An antibody Fv against the cyclic AMP receptor protein

This site on the cyclic AMP receptor protein of Gammaproteobacteria mixes two kinds of chemistry. Across a patch of helices and loops, leucine, methionine and proline lie beside amides, aspartates and exposed backbone. A binder has to cover the greasy groups without burying the polar ones unpaired. All structures and outcomes here come from computation, with no measurement behind them.

Target sequence: MTLPGRIAQTLLNLAKQPDAMTHPDGMQIKITRQEIGQIVGCSRETVGRILKMLEDQNLISAHGKTIVVYGTR

Starting Fv: VH: EVQLQQSGPELEKPGASVKISCKASGYILTTDSFNWVKQSNGKSLEWIGNILLIVDYSSYNQKFKGRATLTVDKSSSTAYMQLKSLTSEDSAVYYCARKEFYGSSISYWGQGTTLTVSS VL: DIQMTQSPASLSASVGETVTITCRASKNIRKRLAWYQQKQGKSPQLLVYNADNLLEGVPSRFSGSGSGTQFSLKINSLQPEDFGSYYCQHFFKPPLTFGGGTKLEIK

Here is the predicted structure of the unmutated complex.
Amino acid sequence: MTLPGRIAQTLLNLAKQPDAMTHPDGMQIKITRQEIGQIVGCSRETVGRILKMLEDQNLISAHGKTIVVYGTR
Amino acid sequence: EVQLQQSGPELEKPGASVKISCKASGYILTTDSFNWVKQSNGKSLEWIGNILLIVDYSSYNQKFKGRATLTVDKSSSTAYMQLKSLTSEDSAVYYCARKEFYGSSISYWGQGTTLTVSS
Amino acid sequence: DIQMTQSPASLSASVGETVTITCRASKNIRKRLAWYQQKQGKSPQLLVYNADNLLEGVPSRFSGSGSGTQFSLKINSLQPEDFGSYYCQHFFKPPLTFGGGTKLEIK
Repeated sequence: MTLPGRIAQTLLNLAKQPDAMTHPDGMQIKITRQEIGQIVGCSRETVGRILKMLEDQNLISAHGKTIVVYGTR
Repeated sequence: EVQLQQSGPELEKPGASVKISCKASGYILTTDSFNWVKQSNGKSLEWIGNILLIVDYSSYNQKFKGRATLTVDKSSSTAYMQLKSLTSEDSAVYYCARKEFYGSSISYWGQGTTLTVSS
Repeated sequence: DIQMTQSPASLSASVGETVTITCRASKNIRKRLAWYQQKQGKSPQLLVYNADNLLEGVPSRFSGSGSGTQFSLKINSLQPEDFGSYYCQHFFKPPLTFGGGTKLEIK
């Protein structure tokens, strides 16, 4: 799986966990770019670029460490 | 160049299901999304939903959730839309459209598939 | 959901005139808006992305503008090939809704 795929799948998995919060547009999770990078094995800066690409594809919205994953609710 | 080729016209009865295909050619499409759009009476456009190829994840317009199912076959770069429990209100032209991974809008549209639902 | 209110629903104009079509979003969508042209019997075609970026190959008489909730598509010096239908669509968050469309007819 490509790095964008691994990051997208990580966010989808976190959105399914019991500690994810409901959001009108899906599920909300709290995680930093650095934490994502540690999970998938890349730099914080690379995570930032990929989160922007996923946002442009309308999978997520990301503001600080708060990420809404659309359509997961 | 061939961009998106949709399956041919469909004629169905109320209560039936239909599955429309959309084949992308000339590209490896693992990072793009496919969007599906309904056009009624040659006028209004409604976004049905999309599917993100890299994770097989779909989001749906609530109006179609539960009746529409979006899938993708990554090996053939072909997207599918299945619509169940058809009524005459589903008679329309259905488009697939590709949104490029780095793009912020839809840039390629299929030729459309006409669905007629009549008793 | 974010509603897109497009006006006018129909418009008649002569060759050489300048026309403006508008879309209003019910929420701030920044510049995440596209404009499409659809000719009779054809698929929609992208004209403008990100509110004001003209797609390569689209005539320069087309221009888009706006940010936030108010957006416009302007066609200067209307040509015979410009008549058809025009639609806006937002790309801010799902559902990615369209405006109701504008049918542009030549007098």

Residues are numbered sequentially along each chain, so the numbers differ from standard antibody schemes. Each trial edits the best design so far and is compared with it.

Trial 1 is heavy-chain K99G+Y102F+G103T, all in CDR-H3. K99 hydrogen-bonds to the backbone of target D56, Y102 rests against target M53, and G103 has no steady contact. Predicted binding is greatly reduced, and no reliable pose emerges. The edits remove an amine and a hydroxyl and restrict a flexible glycine position, any of which could unsettle the loop.

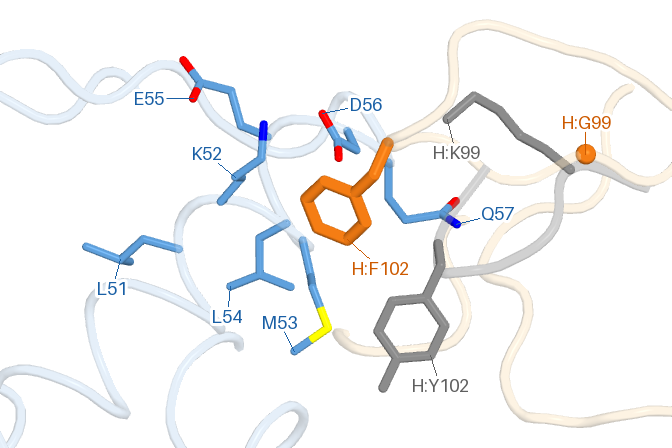
Heavy-chain Y102F and K99G overlaid on the earlier pose near target M53, D56 and Q57, with old side chains gray, new ones orange and target residues blue. The close-ups each come from a single predicted structure, whose polar contacts are dashed; the text follows the consensus of the predictions, so the two can differ.

Trial 2 is heavy-chain K99R alone, changing the group that hydrogen-bonds to the backbone of target D56. It is computed to be strongly unfavorable, leaving the docking uncertain. Keeping the positive charge is not enough, perhaps because the broad guanidinium group fits this spot poorly.

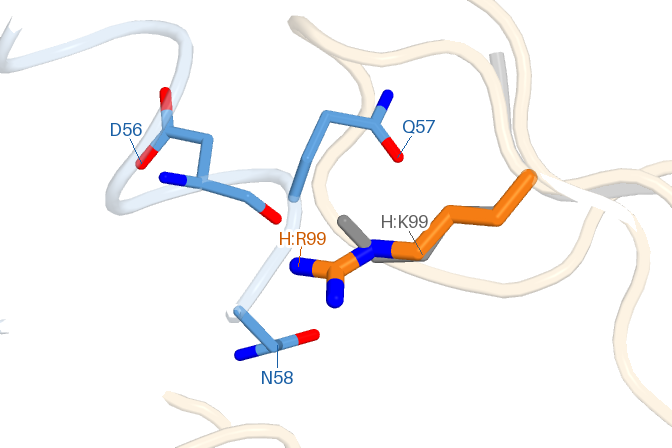
Heavy-chain K99R overlaid on the earlier pose beside target D56, Q57 and N58.

Trial 3 is heavy-chain S33R in CDR-H1, where the serine hydrogen-bonds to target Q57. Predicted binding is sharply reduced, with no dependable placement of the Fv. A long, charged side chain probably cannot pair with the glutamine in the space that serine occupies.

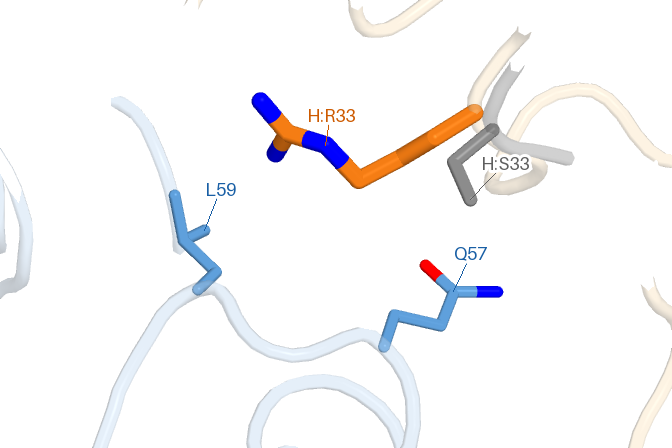
Heavy-chain S33R with target Q57 and L59.

Trial 4, heavy-chain K99H, puts a ring in place of the lysine that reaches the backbone of target D56. The edit is computed to be very unfavorable, and the pose is unresolved. Like the guanidinium, a flat imidazole may be the wrong shape for this position.

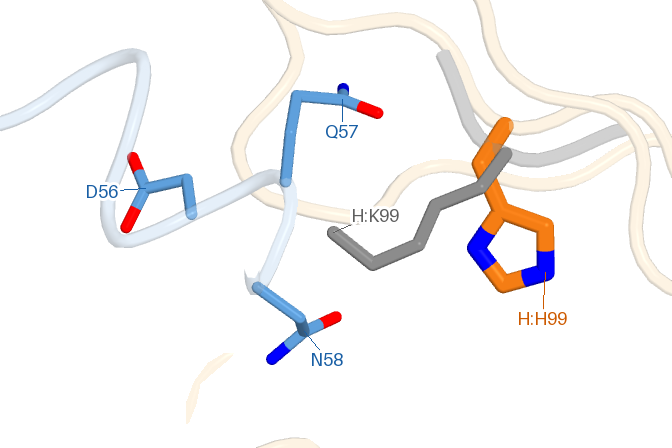
Heavy-chain K99H overlaid on the earlier pose near target D56, Q57 and N58.

Trial 5 combines heavy-chain Y102F with light-chain P94T+L96N. Y102 lies against target M53, while in CDR-L3 P94 covers target N58 and Y70, and L96 also meets N58. Predicted binding is much reduced, and no trustworthy complex forms. Making both light-chain residues polar may spoil the cover over N58, though the trial cannot separate the edits.

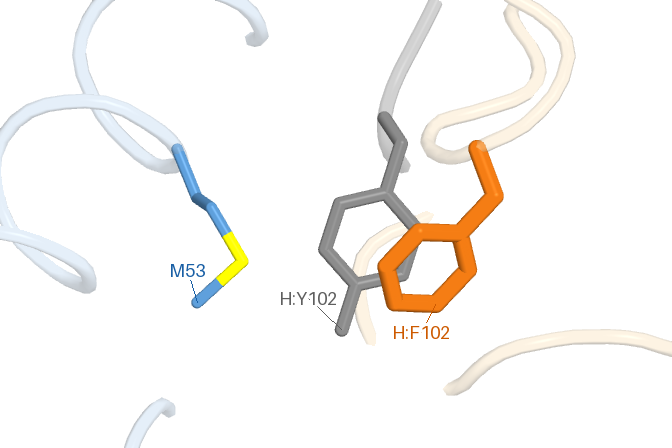
Heavy-chain Y102F overlaid on the earlier pose next to target M53.

Trial 6 is heavy-chain N50T+L52I+Y102R. In CDR-H2, N50 grazes target Q57 and L52 sits against target Q57 and L59, while Y102 touches target M53. Predicted binding is essentially unchanged, and the edits are not kept. I52 holds only L59, T50 and R102 have no steady partner, and heavy-chain V55 loses target G5. The lost contacts appear dispensable, at least in this combination.

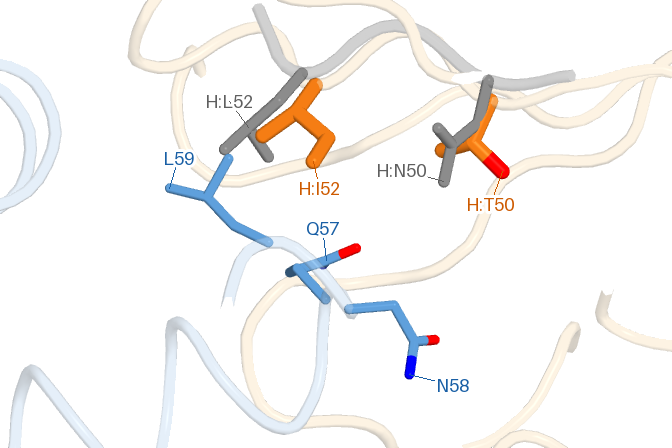
Heavy-chain L52I and N50T with target Q57, N58 and L59.

Trial 7 is light-chain L96E, at the leucine lying against target N58. This is computed to be highly unfavorable and yields no credible pose. A likely cost is burying a carboxylate, which is hard to strip of water, where a hydrocarbon sat.

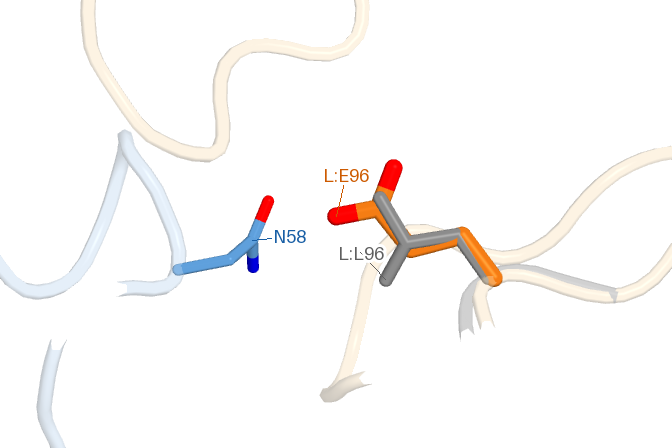
Light-chain L96E overlaid on the earlier pose beside target N58.

Trial 8 is light-chain P94S, replacing the ring that contacts target N58 and Y70. Predicted binding is greatly reduced, and the Fv has no settled position. Proline offers a nonpolar surface and restrains the backbone, so serine may cost both the packing and the shape of CDR-L3.

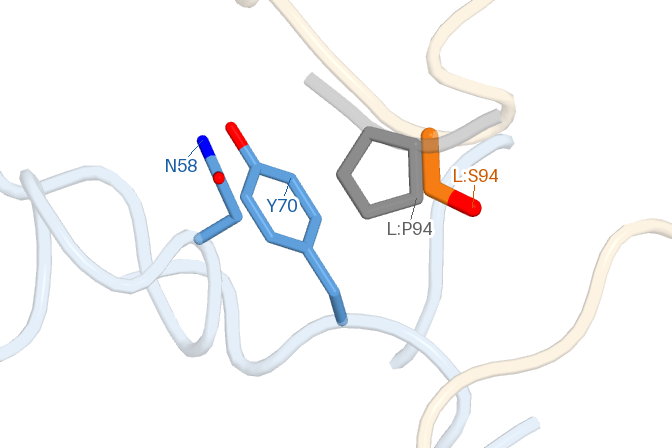
Light-chain P94S overlaid on the earlier pose with target N58 and Y70.

Trial 9 is heavy-chain I28T, at a CDR-H1 residue with no steady target contact. Predicted binding is improved, and I28T is carried forward. The threonine makes no steady contact either, so the interface does not explain the gain.

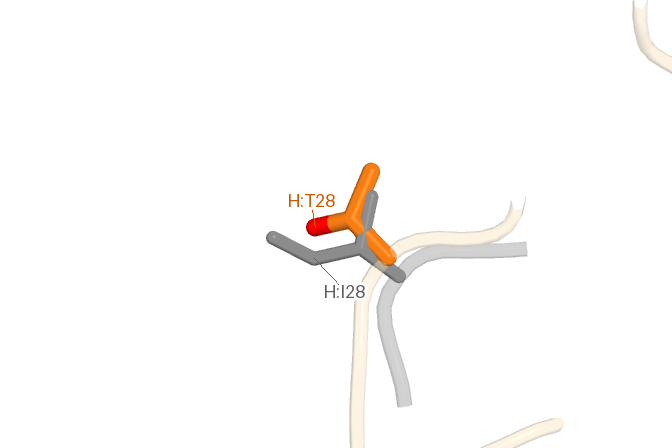
Heavy-chain I28T, with no target residue near enough to draw.

Trial 10 joins heavy-chain S33E+S59N with light-chain P94E. S33 hydrogen-bonds to target Q57, S59 has no regular partner, and P94 rests on target N58 and Y70. The set is computed to be strongly unfavorable, with no reliable docking. Positions 33 and 94 have each been sensitive to a single edit, so either glutamate could be responsible, and the effect of S59N is unknown.

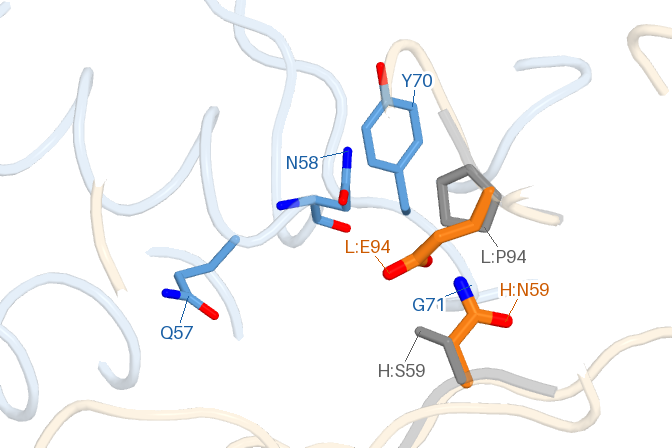
Light-chain P94E and heavy-chain S59N overlaid on the earlier pose near target Q57, N58, Y70 and G71.

Trial 11 is light-chain F92Y, at a ring that only brushes target N58 and Y70. Predicted binding stays about the same, and the edit is left behind. Tyrosine brushes the same residues, which suggests that its hydroxyl finds nothing useful to pair with.

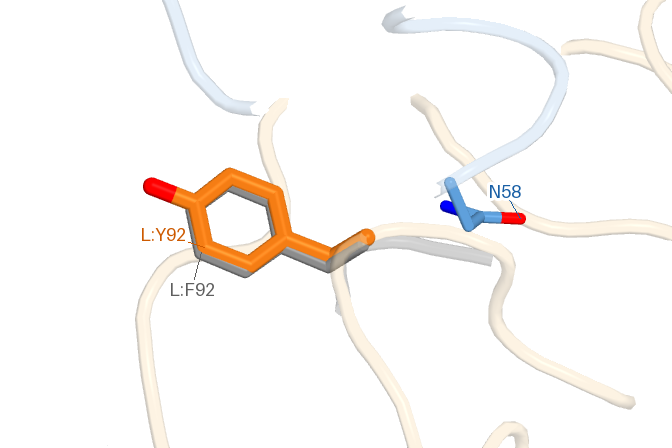
Light-chain F92Y beside target N58.

Trial 12 is light-chain L96F, enlarging the side chain that meets target N58. Predicted binding is heavily reduced, and the pose becomes uncertain. Since glutamate is also disfavored here, the position seems to need leucine's size and shape as well as its nonpolar character.

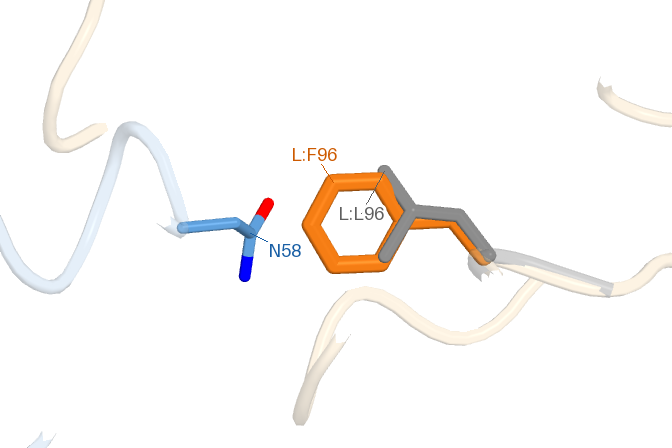
Light-chain L96F overlaid on the earlier pose next to target N58.

Trial 13 is heavy-chain F101S, at a CDR-H3 ring that leans on target M53. The edit is computed to be favorable and joins I28T in the best design so far. Serine only lightly touches target M53, D56 and Q57, but other heavy-chain residues engage. T31 now packs against M53, and the backbones of K99 and G103 hydrogen-bond to Q57 and D56 respectively. Meanwhile, heavy-chain I54 loses target G5, and heavy-chain Y57 loses a bond to the backbone of target T72. Removing the bulky ring plausibly lets the loops settle closer to this helix.

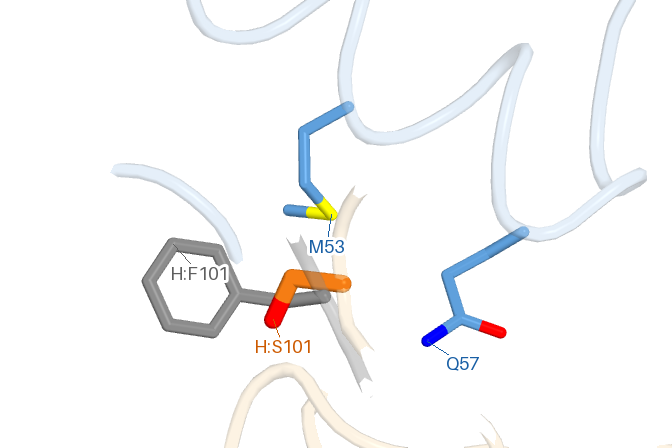
Heavy-chain F101S with target M53 and Q57.

Trial 14 is heavy-chain T31V, swapping a hydroxyl for a methyl. T31 touches target M53 and hydrogen-bonds through its backbone to target Q57. Predicted binding is greatly reduced. Yet valine keeps both interactions and adds target P4, and heavy-chain I54 regains target G5. The contacts do not account for the loss.

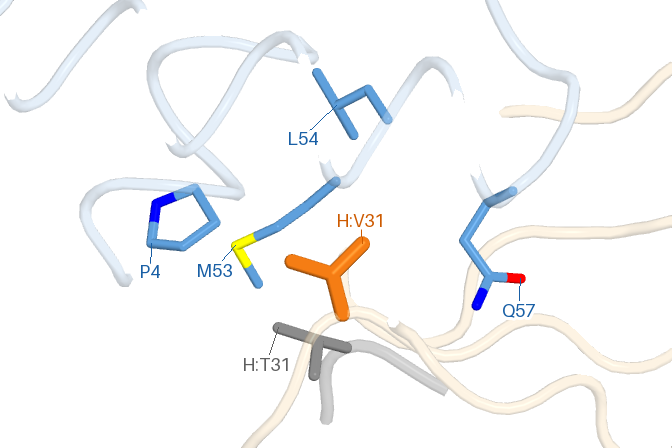
Heavy-chain T31V among target P4, M53, L54 and Q57.

Trial 15 is heavy-chain D56G+Y57H+K99I. In CDR-H2, D56 has no steady contact, while Y57 lies on target L12 and L59 and hydrogen-bonds to the backbone of target Y70. K99 bonds to the backbone of target D56 and, through its own backbone, to target Q57. Predicted binding is improved, and all three edits are kept.

G56 remains out of contact, H57 preserves the tyrosine's interactions and adds target G71, and I99 retains only the backbone bond to Q57. Elsewhere on the heavy chain, L52 gains target Q57, I54 gains target G5, and S59 bonds to the backbone of target G71. Heavy-chain T31 loses its bond to Q57, heavy-chain V55 loses target Q9, and light-chain R32 loses its salt bridge to target D56. A smaller ring next to a flexible glycine may seat CDR-H2 better, but no edit can be credited alone. The lysine's side-chain bond is evidently dispensable in this setting, so the earlier losses at position 99 may reflect shape or context.

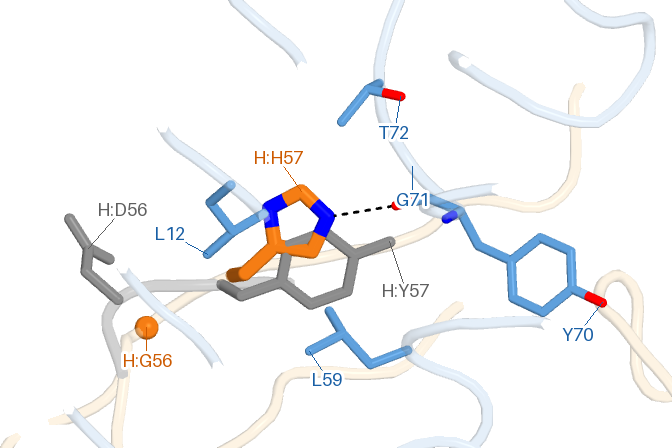
Heavy-chain Y57H and D56G with target L12, L59, Y70, G71 and T72.

Trial 16 is heavy-chain T31V+Y102S+S104R. T31 now contacts target P4 and M53, Y102 contacts M53, and S104 has no steady partner. Predicted binding is about unchanged, and the edits are not adopted. V31 adds target L54 and a backbone bond to target Q57, while S102 and R104 make no lasting contact. Heavy-chain L52 loses Q57 and heavy-chain S101 loses M53. Gains and losses may cancel, and the earlier penalty for T31V seems to depend on the surrounding sequence.

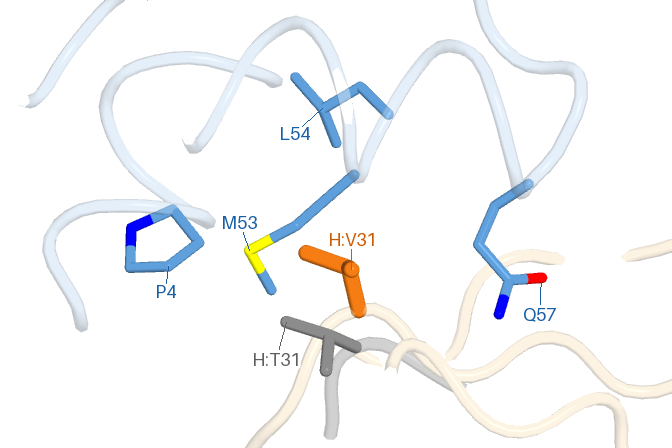
Heavy-chain T31V with target P4, M53, L54 and Q57.

The best design overall comes from trial 15 and carries heavy-chain I28T+D56G+Y57H+K99I+F101S with the original light chain. Its predicted binding is greatly improved over the start, and its interface is modelled with confidence.

Final Fv: VH: EVQLQQSGPELEKPGASVKISCKASGYTLTTDSFNWVKQSNGKSLEWIGNILLIVGHSSYNQKFKGRATLTVDKSSSTAYMQLKSLTSEDSAVYYCARIESYGSSISYWGQGTTLTVSS VL: DIQMTQSPASLSASVGETVTITCRASKNIRKRLAWYQQKQGKSPQLLVYNADNLLEGVPSRFSGSGSGTQFSLKINSLQPEDFGSYYCQHFFKPPLTFGGGTKLEIK

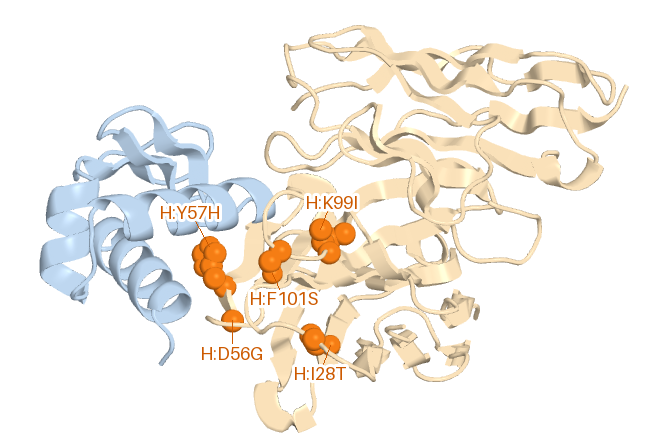
The whole final complex, with the target pale blue, the binder pale orange and side chains that differ from the start shown as orange spheres.

The predictions favor a binder that closely surrounds target Q57 and N58. Q57 takes hydrogen bonds from a small serine at heavy-chain 33 and from the backbone at heavy-chain 99 and 100. N58 takes backbone bonds from light-chain 91 and 92 and is covered by light-chain P94 and L96, where every replacement tried, alone or in combination, is disfavored. Nearby, light-chain K93 pairs its charge with target D25.

The nonpolar stretch of target P4, G5, A8, L12 and L59 is met by aliphatic side chains at heavy-chain 52, 54 and 55. A ring that can hydrogen-bond suits heavy-chain 57, beside the backbone of target Y70. Near target M53, the models prefer serine to phenylalanine at heavy-chain 101, while the tyrosine contact at 102 appears optional. Away from the contacts, they prefer threonine to isoleucine at heavy-chain 28. They argue against long charged residues at heavy-chain 33, loss of the proline at light-chain 94, and an acid or aromatic ring at light-chain 96. Heavy-chain 31 and 99 call for care, since T31V, K99R and K99H are each computed to be unfavorable alone, although valine at 31 and isoleucine at 99 are accepted alongside other edits.